The target is an anti-sigma factor from Actinomycetes.

Target sequence: MASIGATSGPSASEEASKADVELRVPADRAYASVLRTTTAGLAARLDFPIDDIEDLRIAVGEACAMVLGEAVAGTDLVCRFYQQPGELTVSVTGTVDGAIEPDEDSFAWQVLTTLATSARADSSDSTFTVSLSMASSVGGP

Starting minibinder: SEEERERLYERARYVFEKMLERGAPLSEFERAARLLRSRYRRVFGEDGDEAEREELERAVEYYLERARAQ

Predicted starting complex, target first:
């Protein structure tokens, strides 16, 4: 449903809602694996197929890298997870110095949109957030 | 570095395979190829090994051909 990307993509209003899980780590490449591992664990708890978990883990890694590329050194990443039946939404927020124009014409963005069901990027003067959602590919019999 | 180039290549292959699985249109493959070339150039510049650039282009052409055959 590409025609509803804006409405089906995660939004800043979801950051105002209580996340099911919230993870705060230093804004440092060394902690990207913590984000990927946590994401995989939550997807497994939602009974996502292995291939979907791999896709989501890769997509979260790309989102993390995008945010880290803009984040102010010495600050934190805040990662929020929202669970729905058959769907997991992940947002990665970093602290920035001035609003960021997301580069949606990049290979990194192509990775996100190919592997995730939807993705979006949002910025304020002090934050930059990349969010993505994965709907499980398991359509039962 | 060589490790970074290998990671980019592995990631690109994974993405192209996923695009094939979901039947993405040829135009999406063409866009992804353009973006991959741009990423490679920006990260590794003209210092890159000519053989590696040729390998990248062979991989891209392989996937474009497969996309056309769909």
């Amino acid at each position: 449903m590409a025609s509803i990307g804006a409405t089906s993509g995660p939004s800043a209003s979801e950051e105002a809602s209580k996340a099911d899980v919230e993870l705060r780590v230093p804004a440092d490449r060394a902690y990207a694996s913590v984000l990927r591992t946590t994401t995989a664990g939550l997807a497994a708890r939602l009974d996502f197929p292995i291939d979907d978990i791999e896709d989501l883990r890769i997509a979260v890694g790309e989102a993390c890298a995008m945010v880290l590329g803009e984040a102010v050194a010495g600050t934190d990443l805040v990662c929020r997870f929202y669970q729905q039946p058959g769907e997991l939404t992940v947002s990665v927020t970093g602290t920035v110095d001035g609003a960021i124009e997301p580069d949606e014409d990049s290979f990194a963005w192509q990775v996100l949109t190919t592997l995730a069901t939807s993705a979006r990027a949002d910025s304020s003067d002090s934050t930059f957030t990349v969010s993505l959602s994965m709907a499980s590919s398991v359509g039962g019999p | 570095s060589e490790e970074e180039r290998e990671r980019l290549y592995e990631r690109a292959r994974y993405v192209f395979e996923k695009m094939l699985e979901r039947g993405a249109p040829l135009s999406e493959f063409e866009r992804a190829a353009r973006l991959l070339r741009s990423r490679y150039r920006r990260v590794f510049g003209e210092d890159g090994d000519e053989a590696e650039r040729e390998e990248l282009e062979r991989a891209v052409e392989y996937y474009l051909e497969r996309a056309r055959a769909q």

All structures and outcomes here come from comparing computed predictions, and none is measured.

## Candidate 1

What happens when the binder takes the mutations Arg22 to Ser, Glu28 to Lys and Leu35 to Lys?

Result: It scores far below the starting design. Originally, Arg22 rests against the target's Thr114, Glu28 hydrogen-bonds to its Gln110, and Leu35 covers its Asp105, Ser106 and Phe107. The candidate cannot be placed reliably, so its new contacts are unknown.

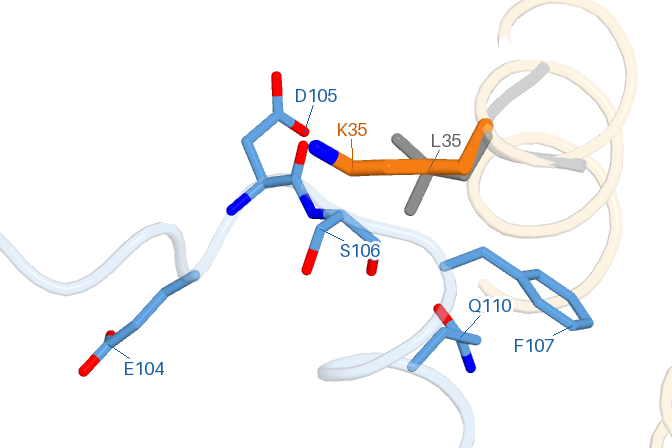
Leu35 to Lys, overlaid on the earlier pose near target Asp105 and Phe107, with the old side chain gray, the new orange and target residues blue. Throughout, dashed lines are the polar contacts of just the one model drawn; a bond that most other predictions lack is treated as absent in the text.

## Candidate 2

How about Met19 to Arg, Arg22 to Trp and Arg34 to Thr?

Result: The prediction puts this far behind the start. It gives up Arg34's salt bridge to target Asp105 and replaces two side chains near target Thr114. No dependable arrangement emerges to show which change matters.

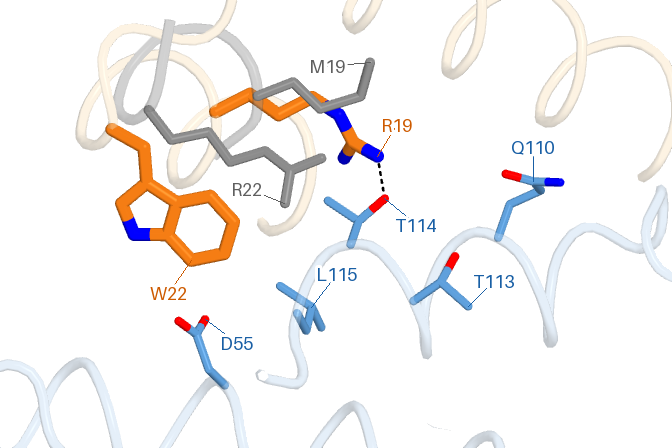
Arg22 to Trp and Met19 to Arg, near target Asp55, Gln110 and Thr114.

## Candidate 3

What do Arg11 to His, Lys18 to Tyr and Leu35 to Thr do?

Result: Together they score far below the start. Arg11 and Lys18 originally pair with the target's Glu62 and Asp55. Losing both positive charges may hurt, though the new complex is too uncertain to read.

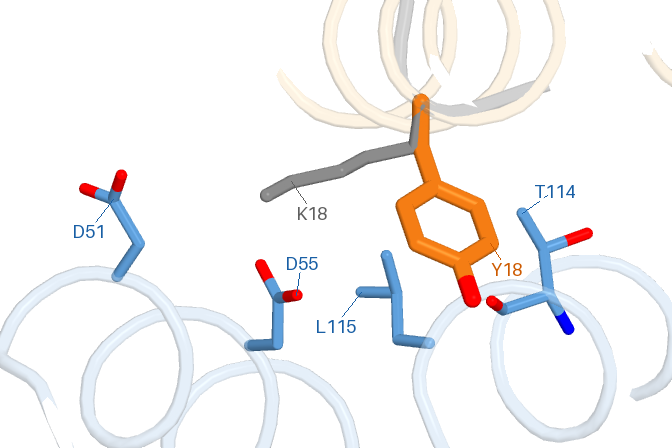
Lys18 to Tyr, overlaid on the earlier pose near target Asp55 and Leu115.

## Candidate 4

Where do Glu28 to Lys, Arg31 to Met and Arg34 to Ser lead?

Result: The candidate comes out far behind the start in the prediction, with no settled placement. Both arginines formed salt bridges with Asp105 in a target loop, which neither methionine nor serine can do.

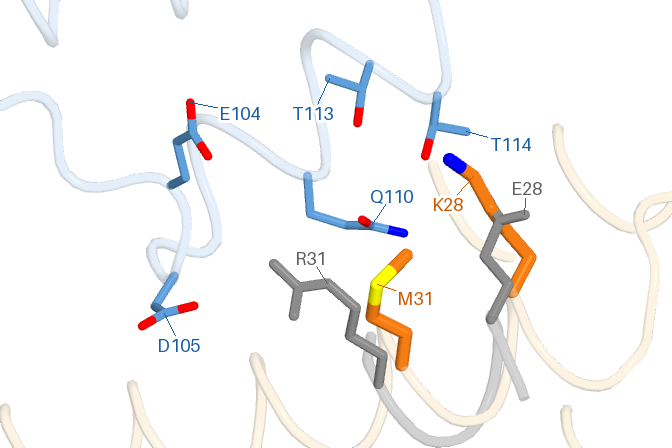
Glu28 to Lys and Arg31 to Met, near target Glu104, Asp105 and Gln110.

## Candidate 5

And Arg22 to Tyr, Arg31 to Lys and Arg34 to Glu?

Result: This scores far below the start. Tyr22 gains a hydrogen bond to target Asp55, but both salt bridges to target Asp105 disappear. Lys31 only grazes target Gln110, and Glu34 may be repelled by the acidic loop.

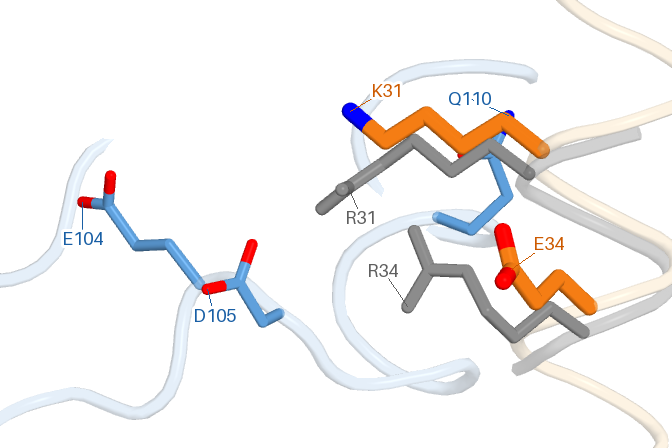
Arg31 to Lys and Arg34 to Glu, near target Glu104, Asp105 and Gln110.

## Candidate 6

What follows from Arg11 to Lys, Ala32 to Leu and Arg39 to Glu?

Result: The candidate scores above the start and becomes the best design so far, carrying all three mutations forward. Lys11 keeps the salt bridge to target Glu62. Leu32 reaches target Phe107, which alanine did not, and Glu39 lies against that ring where arginine only brushed it. Fuller burial of the ring plausibly helps, as may the end of a like-charge encounter between binder Arg7 and target Arg29, but no single mutation can take the credit.

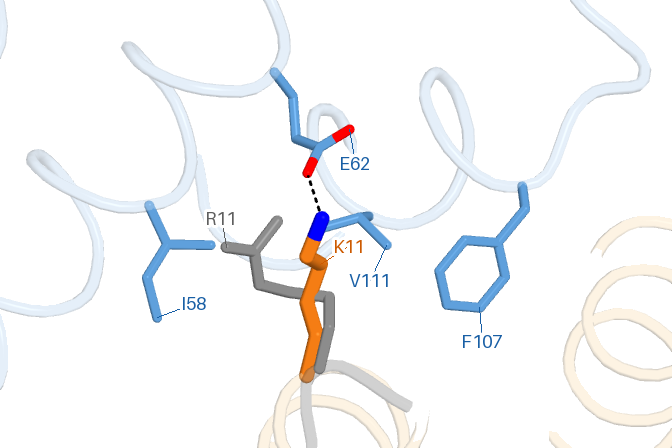
Arg11 to Lys, near target Ile58, Glu62 and Val111.

## Candidate 7

What if three nonpolar side chains grow: Leu8 to Phe, Ala12 to Val and Val15 to Leu?

Result: In the prediction, this falls far behind the best design so far. Leu15 gains contact with target Phe107, but Phe8 nearly loses the ring and Val12 loses it. This patch may have little spare room.

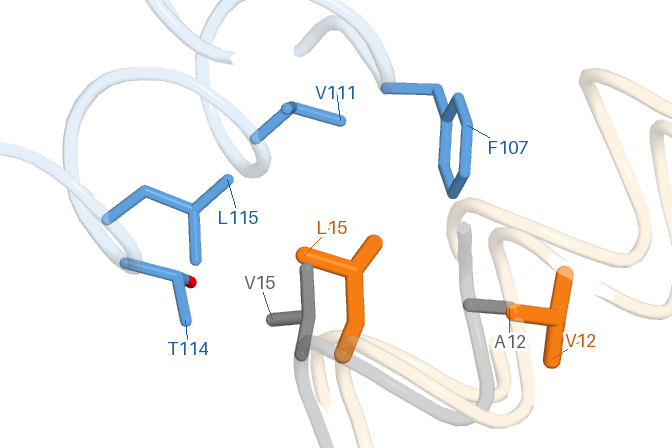
Val15 to Leu and Ala12 to Val, near target Phe107 and Val111.

## Candidate 8

How do Glu21 to Arg, Leu35 to Phe and Glu52 to Ala fare?

Result: They score below the best design so far. Binder positions 21 and 52 make no lasting target contact before or after, and Phe35 keeps leucine's partners. However, Arg31 loses its bonds to target Glu104 and Asp105, perhaps displaced by the larger ring.

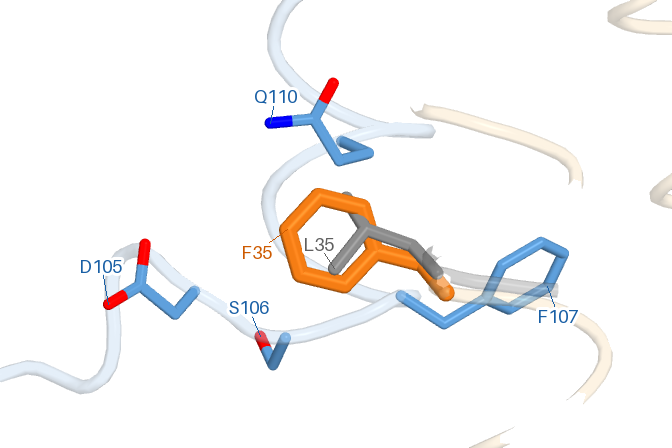
Leu35 to Phe, near target Asp105, Ser106, Phe107 and Gln110.

## Candidate 9

What about Arg31 to Gln, Leu35 to Gln and Glu39 to Phe?

Result: This set comes out far behind the best design so far in the prediction. Gln31 lacks arginine's bonds to the target loop, although Gln35 hydrogen-bonds to the backbone there. Phe39 meets target Phe107, as glutamate did, while Ala12 loses that contact. The contacts single out no cause.

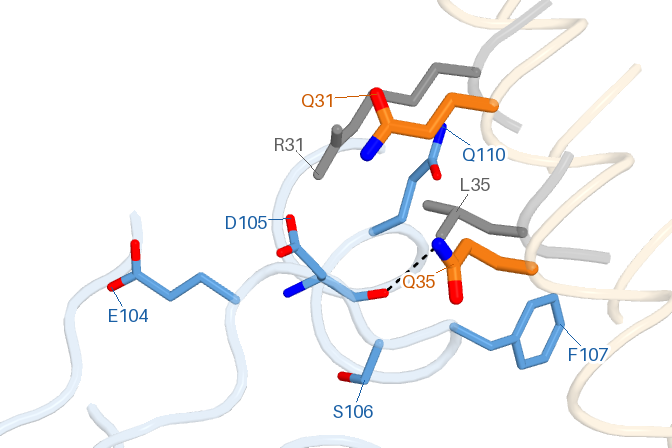
Leu35 to Gln and Arg31 to Gln, near target Asp105, Phe107 and Gln110.

## Candidate 10

What comes of Lys18 to Arg, Arg22 to His and Arg31 to Phe?

Result: The candidate scores below the best design so far. Arg18 adds a salt bridge to target Asp51, but His22 drops the bonds that Arg22 now makes to target Asp55 and the Thr114 backbone. Phe31 also gives up the loop bonds, so the losses seem to outweigh the gain.

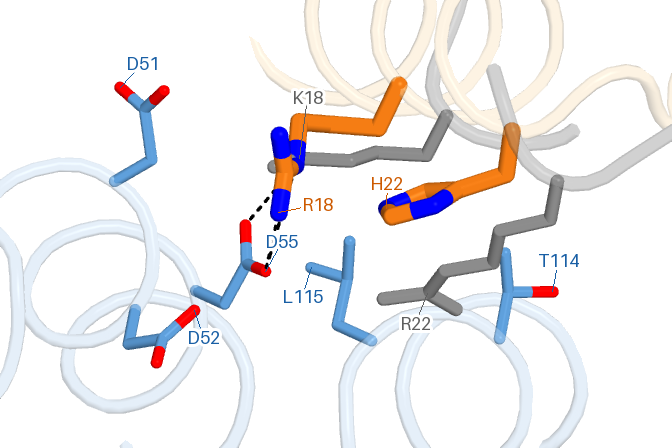
Lys18 to Arg and Arg22 to His, near target Asp51, Asp55 and Thr114.

## Candidate 11

How does the binder respond to Leu8 to Glu, Tyr14 to Asn and Arg34 to Phe?

Result: It scores far below the best design so far. Position 8 trades contact with target Phe107 for likely repulsion from target Glu62. Tyr14 spanned the target's Glu54, Asp55, Ile58 and Leu115, whereas the smaller Asn14 reaches only Ile58. Phe34 loses the bridge to target Asp105.

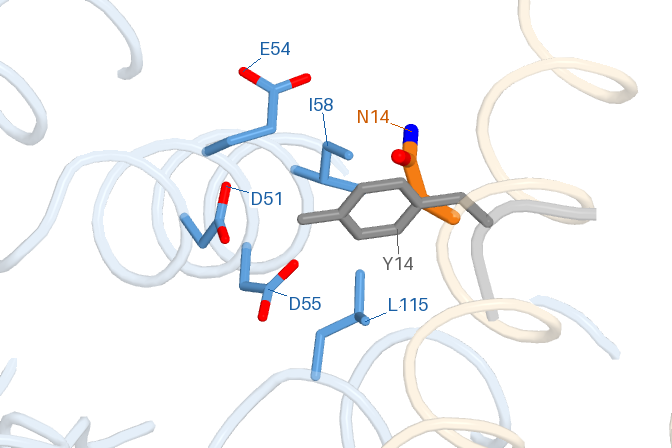
Tyr14 to Asn, near target Glu54, Asp55, Ile58 and Leu115.

## Candidate 12

What is the effect of Ala12 to Gly, Met19 to Trp and Leu36 to Ile?

Result: The prediction leaves this far behind the best design so far. Trp19 adds contact with target Gln110 and Ile36 stays on target Phe107, but Gly12 hardly reaches that ring. Val15 also loses target Leu115. Glycine may both leave a gap and loosen the helix.

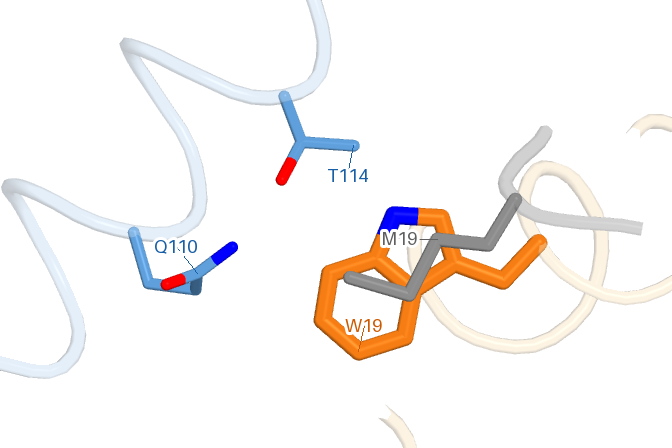
Met19 to Trp, near target Gln110 and Thr114.

## Candidate 13

Where do Glu28 to Gln, Leu36 to Phe and Ala59 to Ile take the design?

Result: It comes out ahead in the prediction and becomes the best design so far, keeping all three mutations. Phe36 sits against target Phe107, as leucine did, Gln28 now skims target Gln110 and Thr114, and position 59 still has no steady target partner. Pairing aromatic rings might help, but the nearly unchanged contacts leave the gain unexplained.

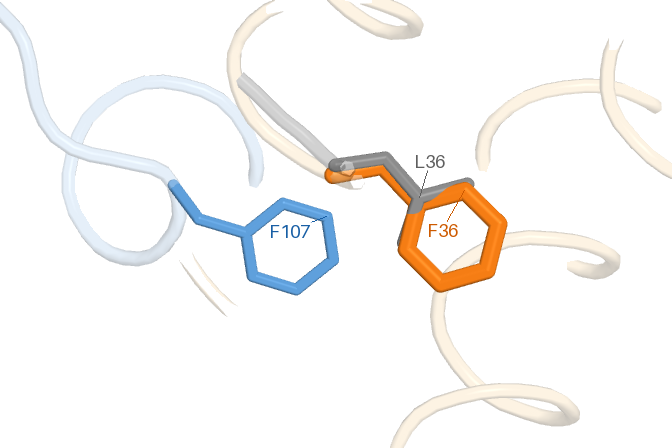
Leu36 to Phe, beside target Phe107.

## Candidate 14

What happens with Arg22 to Gln, Arg31 to Gln and Leu35 to Ala?

Result: The candidate scores about level with the best design so far and is not kept. Gln22 retains the hydrogen bond to the target's Thr114 backbone, and Ala35 still touches target Phe107. Salt bridges from binder positions 22, 31 and 34 all vanish, suggesting that they are dispensable in this setting.

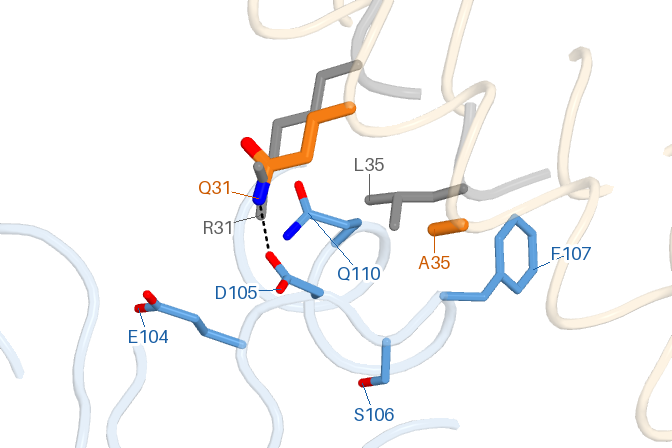
Leu35 to Ala and Arg31 to Gln, near target Asp105, Phe107 and Gln110.

## Candidate 15

How do Ala12 to Ile, Val15 to Ile and Arg31 to Lys compare?

Result: They score below the best design so far. Both isoleucines keep their predecessors' partners, but neighbouring Lys11 no longer lies against target Glu62 and Val111, possibly through crowding. Lys31 keeps the bridge to target Asp105 without arginine's hydrogen bonds.

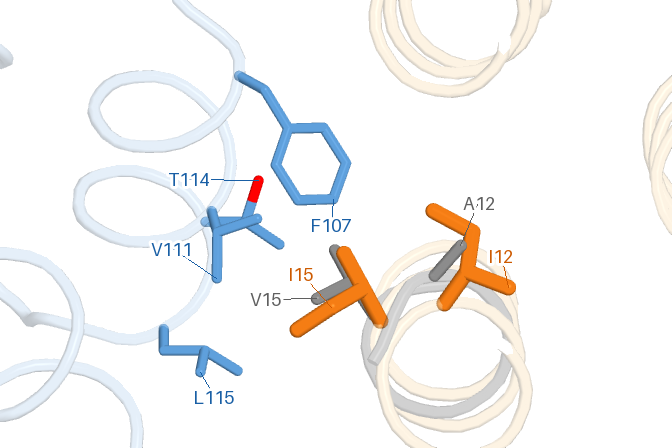
Val15 to Ile and Ala12 to Ile, near target Phe107, Val111 and Leu115.

## Candidate 16

What about Lys18 to Gln, Arg34 to Thr and Glu39 to Ile?

Result: This lands far behind the best design so far in the prediction. The charges that paired with target Asp55 and Asp105 are gone, and without a trustworthy placement, Ile39's fit against target Phe107 cannot be judged.

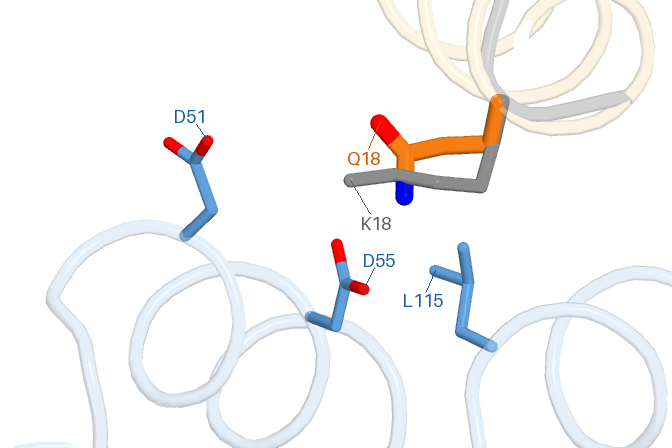
Lys18 to Gln, overlaid on the earlier pose near target Asp51, Asp55 and Leu115.

## Candidate 17

What do Lys18 to Arg, Leu32 to Thr and Arg34 to Lys bring?

Result: The candidate scores far below the best design so far. Arg18 bridges to target Asp52 as well as Asp55, but Thr32 loses leucine's contacts with target Phe107 and Gln110, and Lys34 loses target Asp105. The added charge pair apparently cannot compensate.

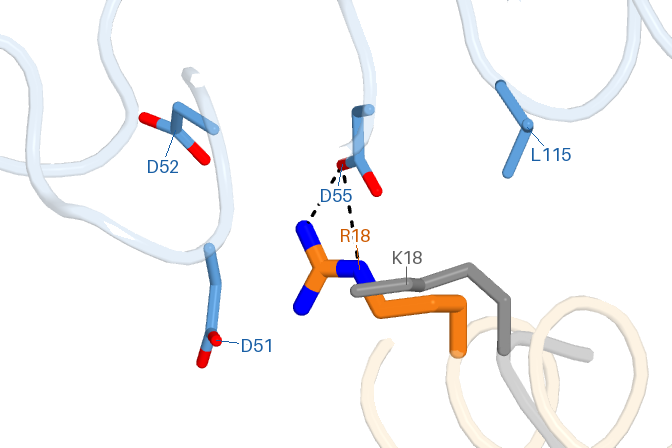
Lys18 to Arg, near target Asp52, Asp55 and Leu115.

## What this target wants

The best design overall is candidate 13, which scores far above the start. It carries Arg11 to Lys, Glu28 to Gln, Ala32 to Leu, Leu36 to Phe, Arg39 to Glu and Ala59 to Ile.

Final sequence: SEEERERLYEKARYVFEKMLERGAPLSQFERLARLFRSEYRRVFGEDGDEAEREELERIVEYYLERARAQ

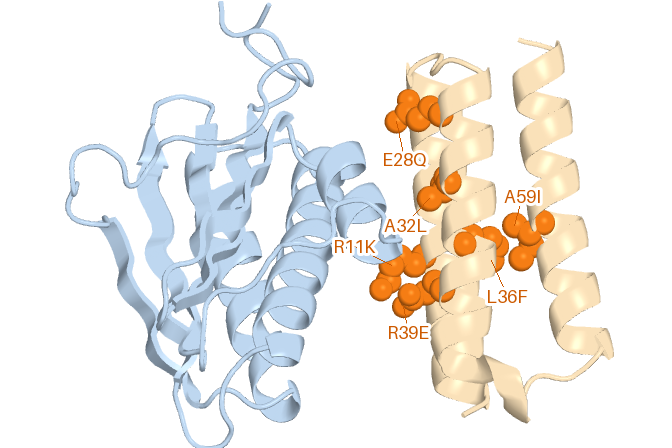
The final complex, with the target pale blue, the binder pale orange and side chains that differ from the start as orange spheres.

Because mutations always come in groups, the preferences at each position are inferences. The predictions favor enclosing the target's Phe107 with mostly nonpolar binder side chains: Leu8, Ala12, Leu32, Leu35 and Phe36, with Glu39 alongside. They also favor a compact Val15 against target Val111, Thr114 and Leu115.

For the target's acidic helix, they favor positive charges at binder positions 11 and 18, facing Glu62 and Asp55, and Tyr14, which offers both a broad ring and a hydrogen bond. Binder Arg22, Arg31 and Arg34 add salt bridges, though one candidate loses these and shrinks Leu35 at no clear cost.

The predictions discourage extra bulk at binder positions 12 and 15, glycine at 12, polar replacements for Leu32 or Leu35, replacing Arg34, and acidic side chains facing the target's Glu62 or Asp105.